User: What surface does the binder cover on the HPt domain of the sensor protein EvgS from Escherichia coli O157:H7?

Target: DLQLMQEILMTFQHETHKDLPAAFHALEAGDNRTFHQCIHRIHGAANILNLQKLINISHQLEITPVSDDSKPEILQLLNSVKEHIAELDQEIAVFCQQNN

Starting minibinder: SKKEEYIEFLRFVAENEDELSLDEMEELFLSKFPDEVKEEYKEVFKEAKKNGISKSMVFKILSAIAFEYWESQ

Here is the predicted structure of the unmutated complex.
């Protein structure tokens, strides 16, 4: 049932592609509540697919209060989230190509 | 709870993925989960063997099926 597998992966992809830019935007706007809501959704999506690295990083982001002192660490972690999502995007692309 | 048991099982498999063959992973999943989801798991393993789908991708899909099952309970 390859189509179901693709739909599962595409749903994750679409949701994280929405939530990740929203998280960056909220952080830049100083909207800390929206930022943590986006991170919570990314953390939930990571749990669904059991993405250990992404779970760990997004959890750290959830528990780190946003302040001037923490913002460099938060940006570094958020960029790491971006890199892990990009790796998954490549994995999904290979999966879809293999199963044409 | 049963959900927590399945979450810990998924974590165990993720931590040991490199050491498990695809057949060993299949045996573990079929032995651990209830009959209601076994046919979906069998289909995933069947496709993985047929199409050469990586263990990493197989595991992500199985995890999603497990979460959907428990959310519906």

Expert: It covers a largely helical surface, where the target's hydrophobic M5, I8, L9, I48, L49, L88 and F95 are accompanied by polar N50 and acidic E91. The binder's fourth helix supplies most of the contact. All structures here, and every gain, loss or unchanged outcome, are computed estimates rather than measurements. Each design is built from and compared with the reference, the best binder so far.

User: What comes of I to M at position 53 with M to K at position 57?

Expert: A large predicted loss. The binder's loop residue I53 rests on target F95, and its M57, in helix 4, meets target L9, E91, I92 and F95. The new design has no reliable placement, perhaps because lysine brings charge into mostly hydrophobic surroundings.

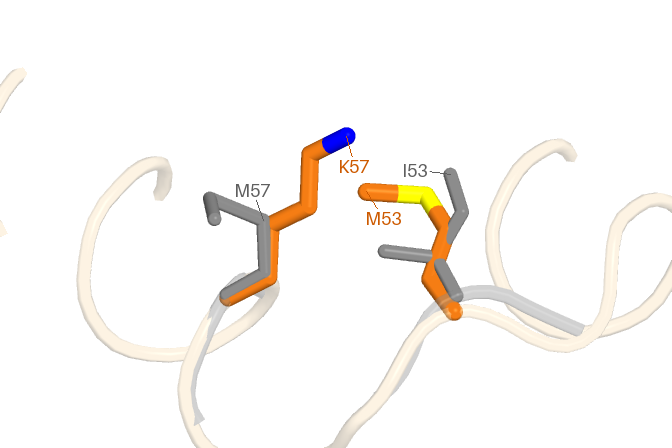
Substitutions to M53 and K57, old binder overlaid on the new pose, with old side chains gray, new ones orange and target residues, blue elsewhere, too distant to draw. Only one of the repeated predictions is pictured each time, with dashes for its possible hydrogen bonds; the text counts only contacts that most of the models share.

User: And N to V at position 51 with S to G at position 63?

Expert: The pair is predicted to weaken binding greatly. Binder N51 in helix 3 touches target N99, while binder S63 in helix 4 hydrogen-bonds to the target's I48 backbone. The new contacts are uncertain, but glycine lacks serine's hydroxyl and may loosen the helix.

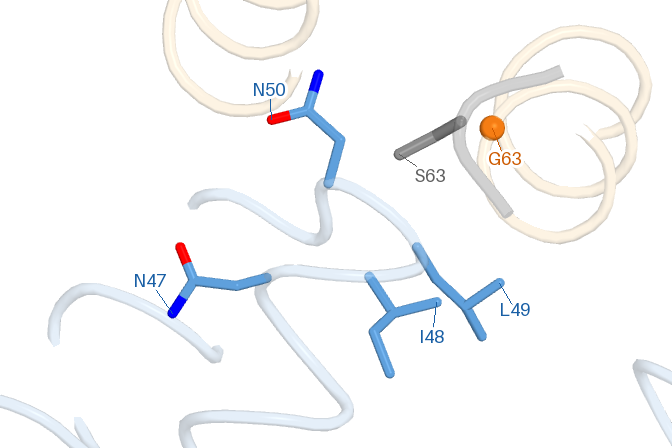
S to G at position 63, beside target N47, I48, L49 and N50.

User: What about K to V at position 60 and F to S at position 67?

Expert: The predicted loss is large. In helix 4, K60 lies against target L49, L51 and L88 and forms a salt bridge with E91, while binder F67 covers target I48. No dependable pose emerges; the shorter replacements probably give up packing, and valine cannot pair charges.

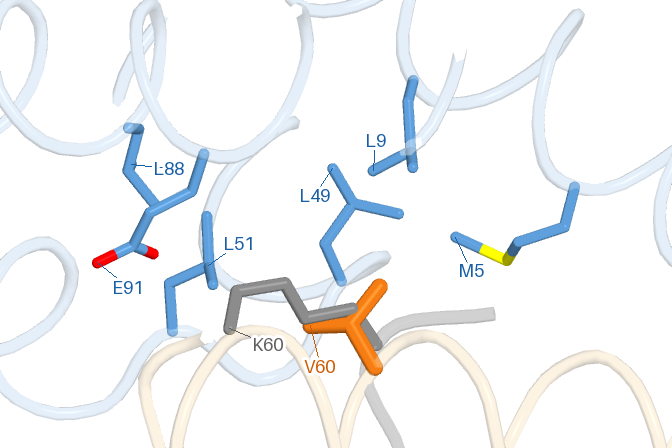
K to V at position 60, with target L49, L51, L88 and E91.

User: L to Y at position 10 and F to L at position 67?

Expert: Binding is predicted to weaken sharply. Binder L10 in helix 1 has a backbone hydrogen bond with target N50, and binder F67 contacts target I48. With the new arrangement unresolved, the contacts do not explain the loss.

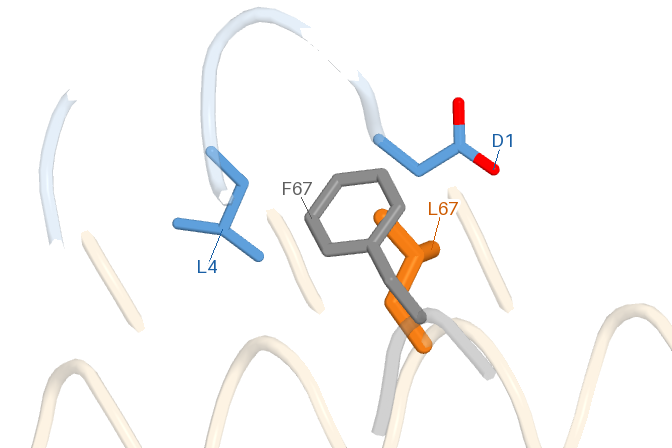
F to L at position 67, old binder overlaid on the new pose, near target D1 and L4.

User: How do I to W at position 53 and F to L at position 59 fare?

Expert: Predicted binding is about unchanged, so neither is kept. Binder W53 retains target F95, reaches L2 and M5, and hydrogen-bonds to N99. In helix 4, however, L59 only grazes target N50, where phenylalanine sits snugly. The effects may cancel.

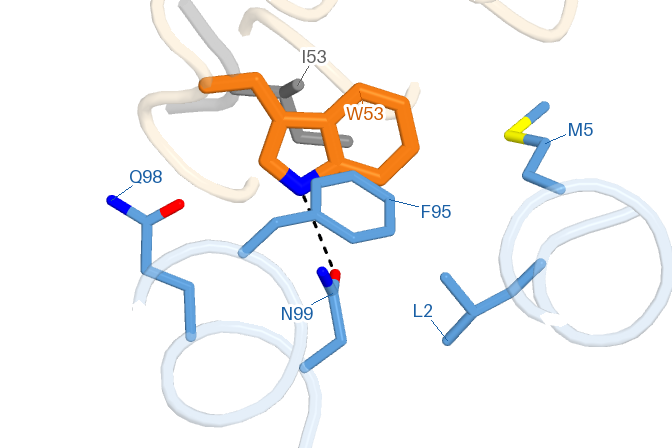
I to W at position 53, with target L2, M5, F95 and N99.

User: Suppose I to W at position 53 comes with V to F at position 44, A to I at position 64 and I to F at position 65?

Expert: That gives a large predicted loss. Binder V44 in helix 3 touches target M5; in helix 4, A64 sits against target I8 and I48, and I65 skims target I8. Enlarging them all may crowd the interface, though the resulting pose is too uncertain to tell.

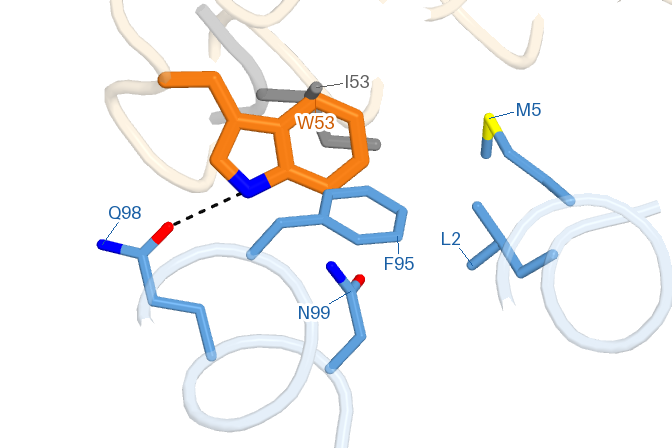
I to W at position 53, among target L2, M5, F95, Q98 and N99.

User: A to Q at position 14 with N to Q at position 51?

Expert: These are predicted to weaken binding. Binder A14 in helix 1 hardly reaches target N50 and Q52, and binder N51 meets target N99. Neither glutamine can be placed reliably, leaving the cause unclear.

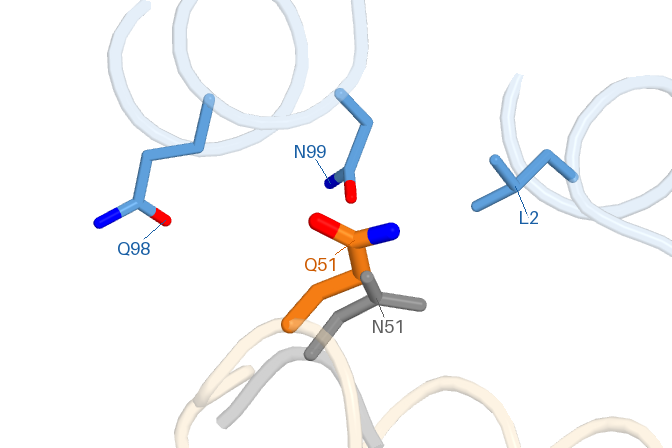
N to Q at position 51, near target L2, Q98 and N99.

User: What of F to Y at position 59 and K to L at position 60?

Expert: A large loss is predicted, with no trustworthy pose. Binder F59 normally rests on target N50, and binder K60 pairs with target E91. Leucine cannot make that salt bridge, a plausible cause, although tyrosine may contribute.

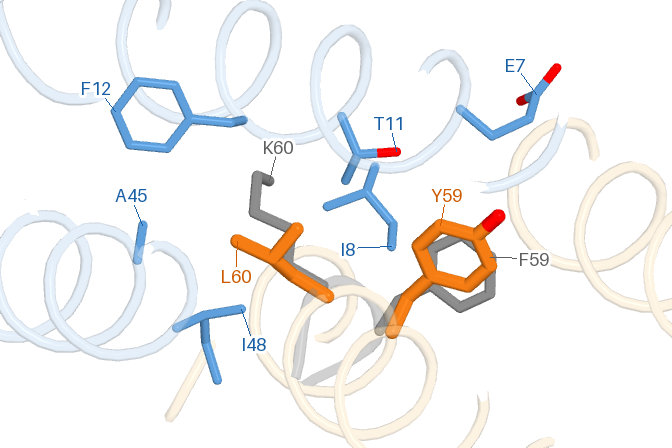
Substitutions to Y59 and L60, old binder overlaid on the new pose, near target I8, F12 and I48.

User: How about E to D at position 43, E to T at position 47, M to I at position 57 and F to N at position 67?

Expert: Together they are predicted to strengthen binding, and this design becomes the reference. In helix 3, D43 and T47 gain hydrogen bonds to the backbone of target D1, which binder E43 only brushes; T47 also preserves packing against target L2 and M5. Binder I57 keeps target L9, E91 and F95 but loses I92. Binder N67 hydrogen-bonds to the backbone of target N47 and I48, where phenylalanine offers only packing. Short polar side chains seem suited to this accessible backbone, but no substitution can be credited alone.

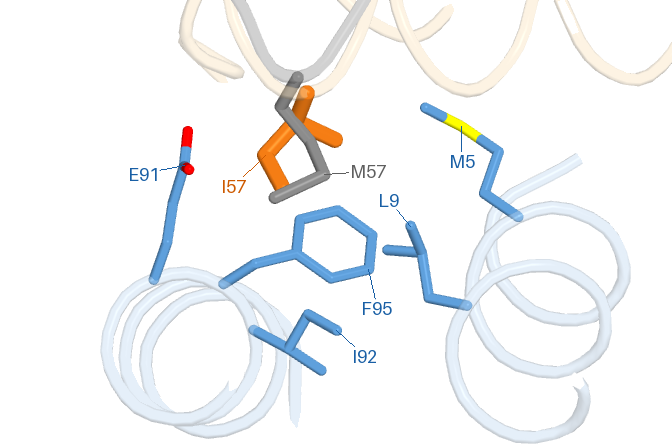
M to I at position 57, with target L9, E91, I92 and F95.

User: Then I to V at position 61 and E to Q at position 68?

Expert: A slight predicted gain, and both carry forward. In helix 4, V61 keeps target M5 and L9 while giving up isoleucine's contact with target I8. Binder position 68 has no lasting contact either way, so the contacts leave the gain unexplained.

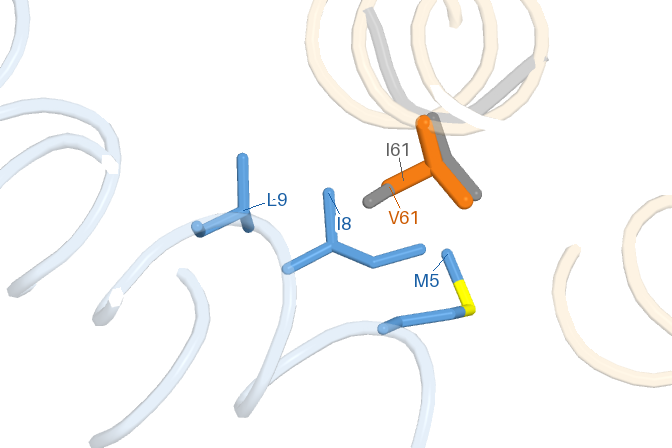
I to V at position 61, beside target M5, I8 and L9.

User: R to N at position 11, E to K at position 19, D to S at position 43 and K to L at position 60?

Expert: This set is predicted to weaken binding greatly. Binder L60 lies against target L9, L49 and L51 without the E91 salt bridge, and binder positions 43 and 47 lose their hydrogen bonds to target D1. In helix 1, N11 settles against target Q52, while position 19 stays off the interface. The missing polar bonds probably outweigh the added packing.

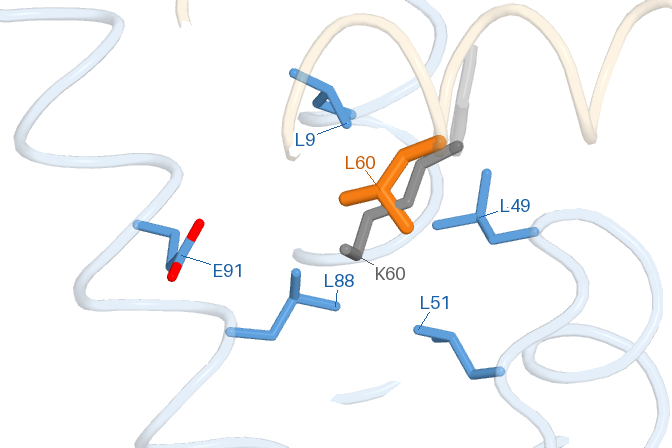
K to L at position 60, with target L9, L49, L51 and E91.

User: What follows from T to Y at position 47, K to W at position 60, A to F at position 64 and N to I at position 67?

Expert: A large predicted loss, without a settled pose. The side chains bonding to target D1, E91, N47 and I48 are replaced by bulkier ones. Phenylalanine may also fit poorly where binder A64 bonds backbone to backbone with target I48.

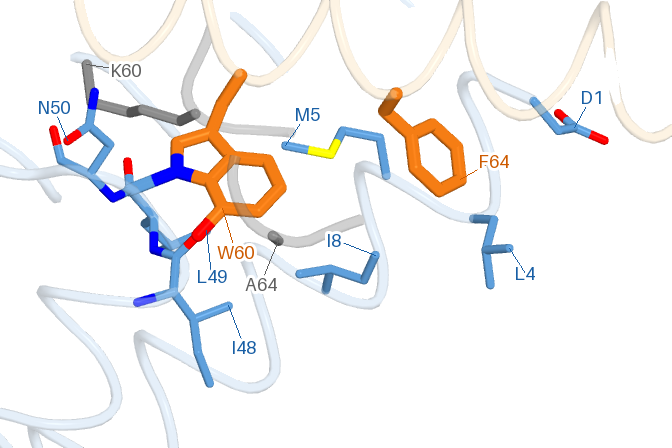
Substitutions to W60 and F64, near target M5, I8, I48 and L49.

User: And D to E at position 43 with V to I at position 61?

Expert: Essentially no change is predicted, and the reference stands. Binder E43 touches target D1 without the hydrogen bond, while binder I61 regains target I8. These similar side chains appear tolerated, at least together.

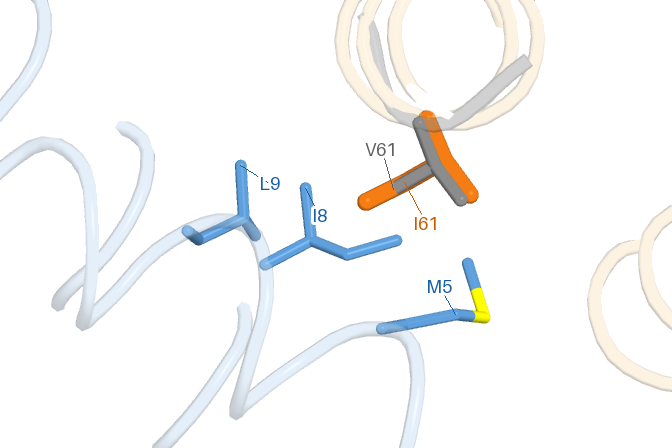
V to I at position 61, beside target M5, I8 and L9.

User: V to M at position 61 and S to L at position 63?

Expert: Binding is predicted to weaken severely. Binder V61 fits against target M5 and L9, and binder S63 against target L49. Longer side chains may push helix 4 away, though their contacts cannot be assigned.

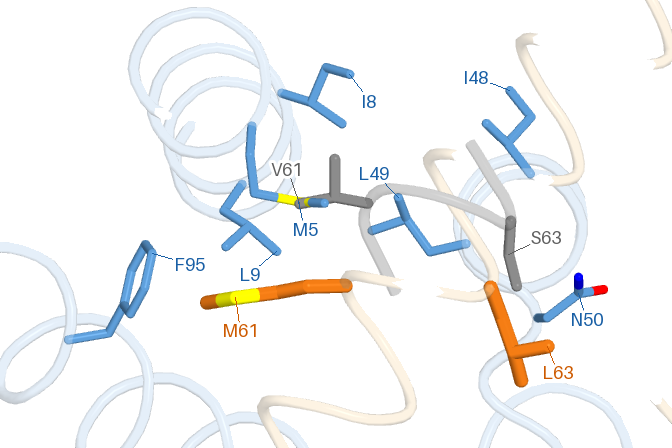
Substitutions to M61 and L63, with target M5, L9, I48 and L49.

User: What about R to N at position 11, E to L at position 17, K to E at position 46 and K to P at position 60?

Expert: The result is a predicted loss. Binder P60 touches target L49 and L51 but loses L88 and E91, and proline may distort helix 4. Binder position 11 still only skims the target, while positions 17 and 46, in helices 1 and 3, make no consistent contact.

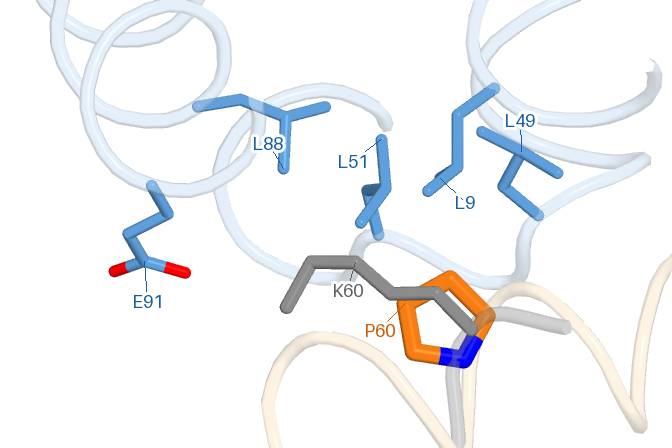
K to P at position 60, with target L49, L51, L88 and E91.

User: N to F at position 51, I to L at position 53, I to M at position 65 and N to L at position 67?

Expert: They bring a large predicted loss. In the reference, the first three lie by target L2, by M5 and F95, and by I8, respectively. Leucine cannot reproduce binder N67's side-chain hydrogen bonds, which may matter, but no credible pose is available to check.

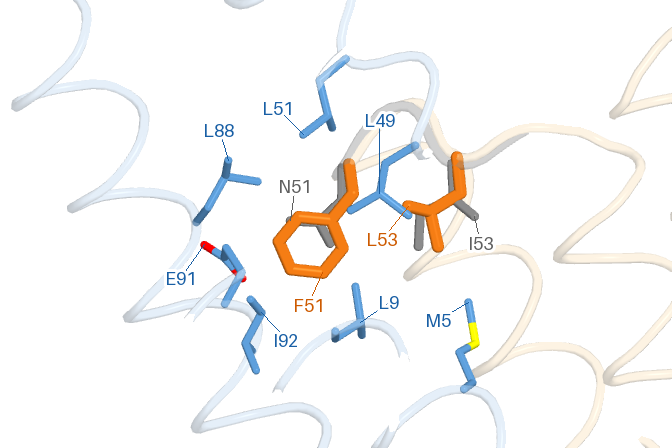
Substitutions to F51 and L53, old binder overlaid on the new pose, near target L9, L49 and L88.

User: How do I to Q at position 7 and I to V at position 53 compare?

Expert: They are predicted to strengthen binding slightly, and both join the reference. Binder V53 keeps target F95 but drops isoleucine's contact with target M5. Position 7, in helix 1, stays off the interface. The contacts offer no clear reason for the gain.

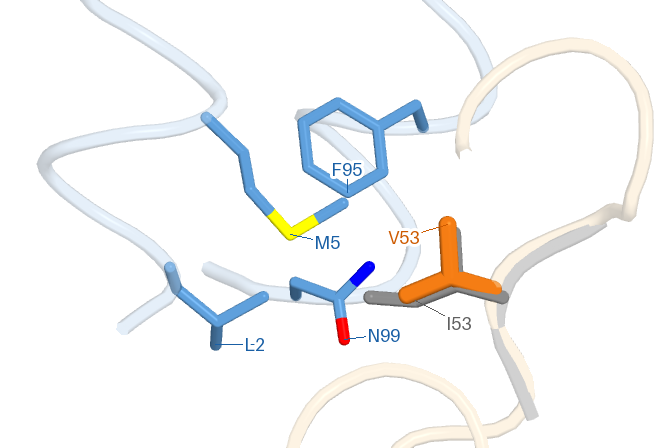
I to V at position 53, near target L2, M5, F95 and N99.

User: And F to Y at position 29 with K to P at position 60?

Expert: A loss is predicted. Binder position 29, in helix 2, has no stable target contact before or after. Proline again forfeits target L88 and the E91 salt bridge, making it the likelier cause.

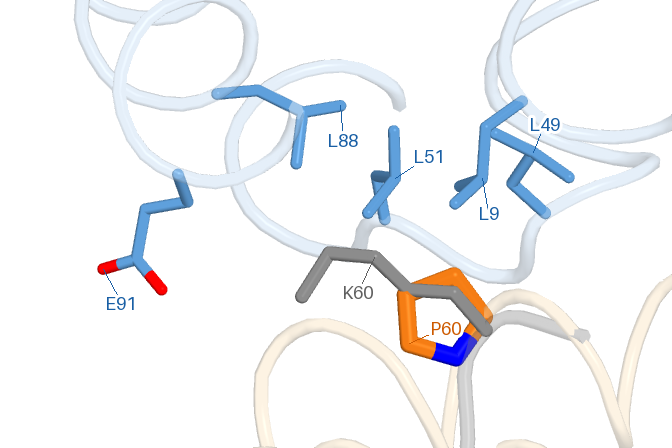
K to P at position 60, among target L9, L49, L51, L88 and E91.

User: Which design is best overall?

Expert: The reference carrying Q7, D43, T47, V53, I57, V61, N67 and Q68: SKKEEYQEFLRFVAENEDELSLDEMEELFLSKFPDEVKEEYKDVFKTAKKNGVSKSIVFKVLSAIANQYWESQ

Its predicted gain over the start is large, with moderate confidence in the modelled interface.

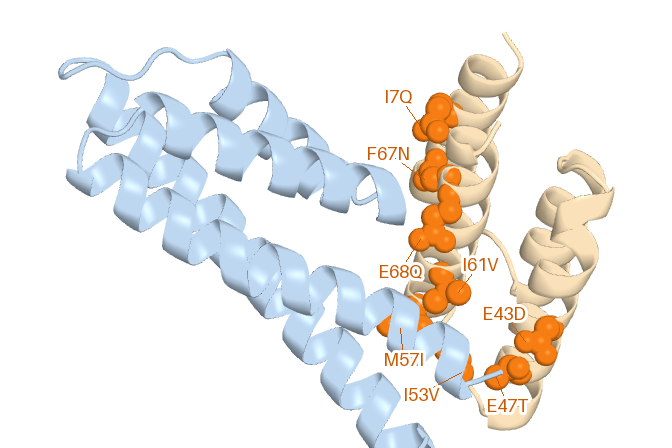
The final complex, target pale blue and binder pale orange, with side chains that differ from the start as orange spheres.

User: What does this target want from a binder?

Expert: The predictions favor modest hydrophobic side chains at binder positions 53, 57 and 61, covering target M5, L9 and F95. They favor lysine at 60, which lies along target leucines and pairs with E91; every design replacing it shows a predicted loss, though always with other substitutions. Short polar residues appear to suit the edges: binder D43 and T47 at the target's D1 backbone, and binder N67 at the target's N47 and I48 backbone. The predictions also favor keeping the binder's small S63 and A64, and avoiding lysine at 57, proline at 60, glycine at 63, and several bulky additions at once.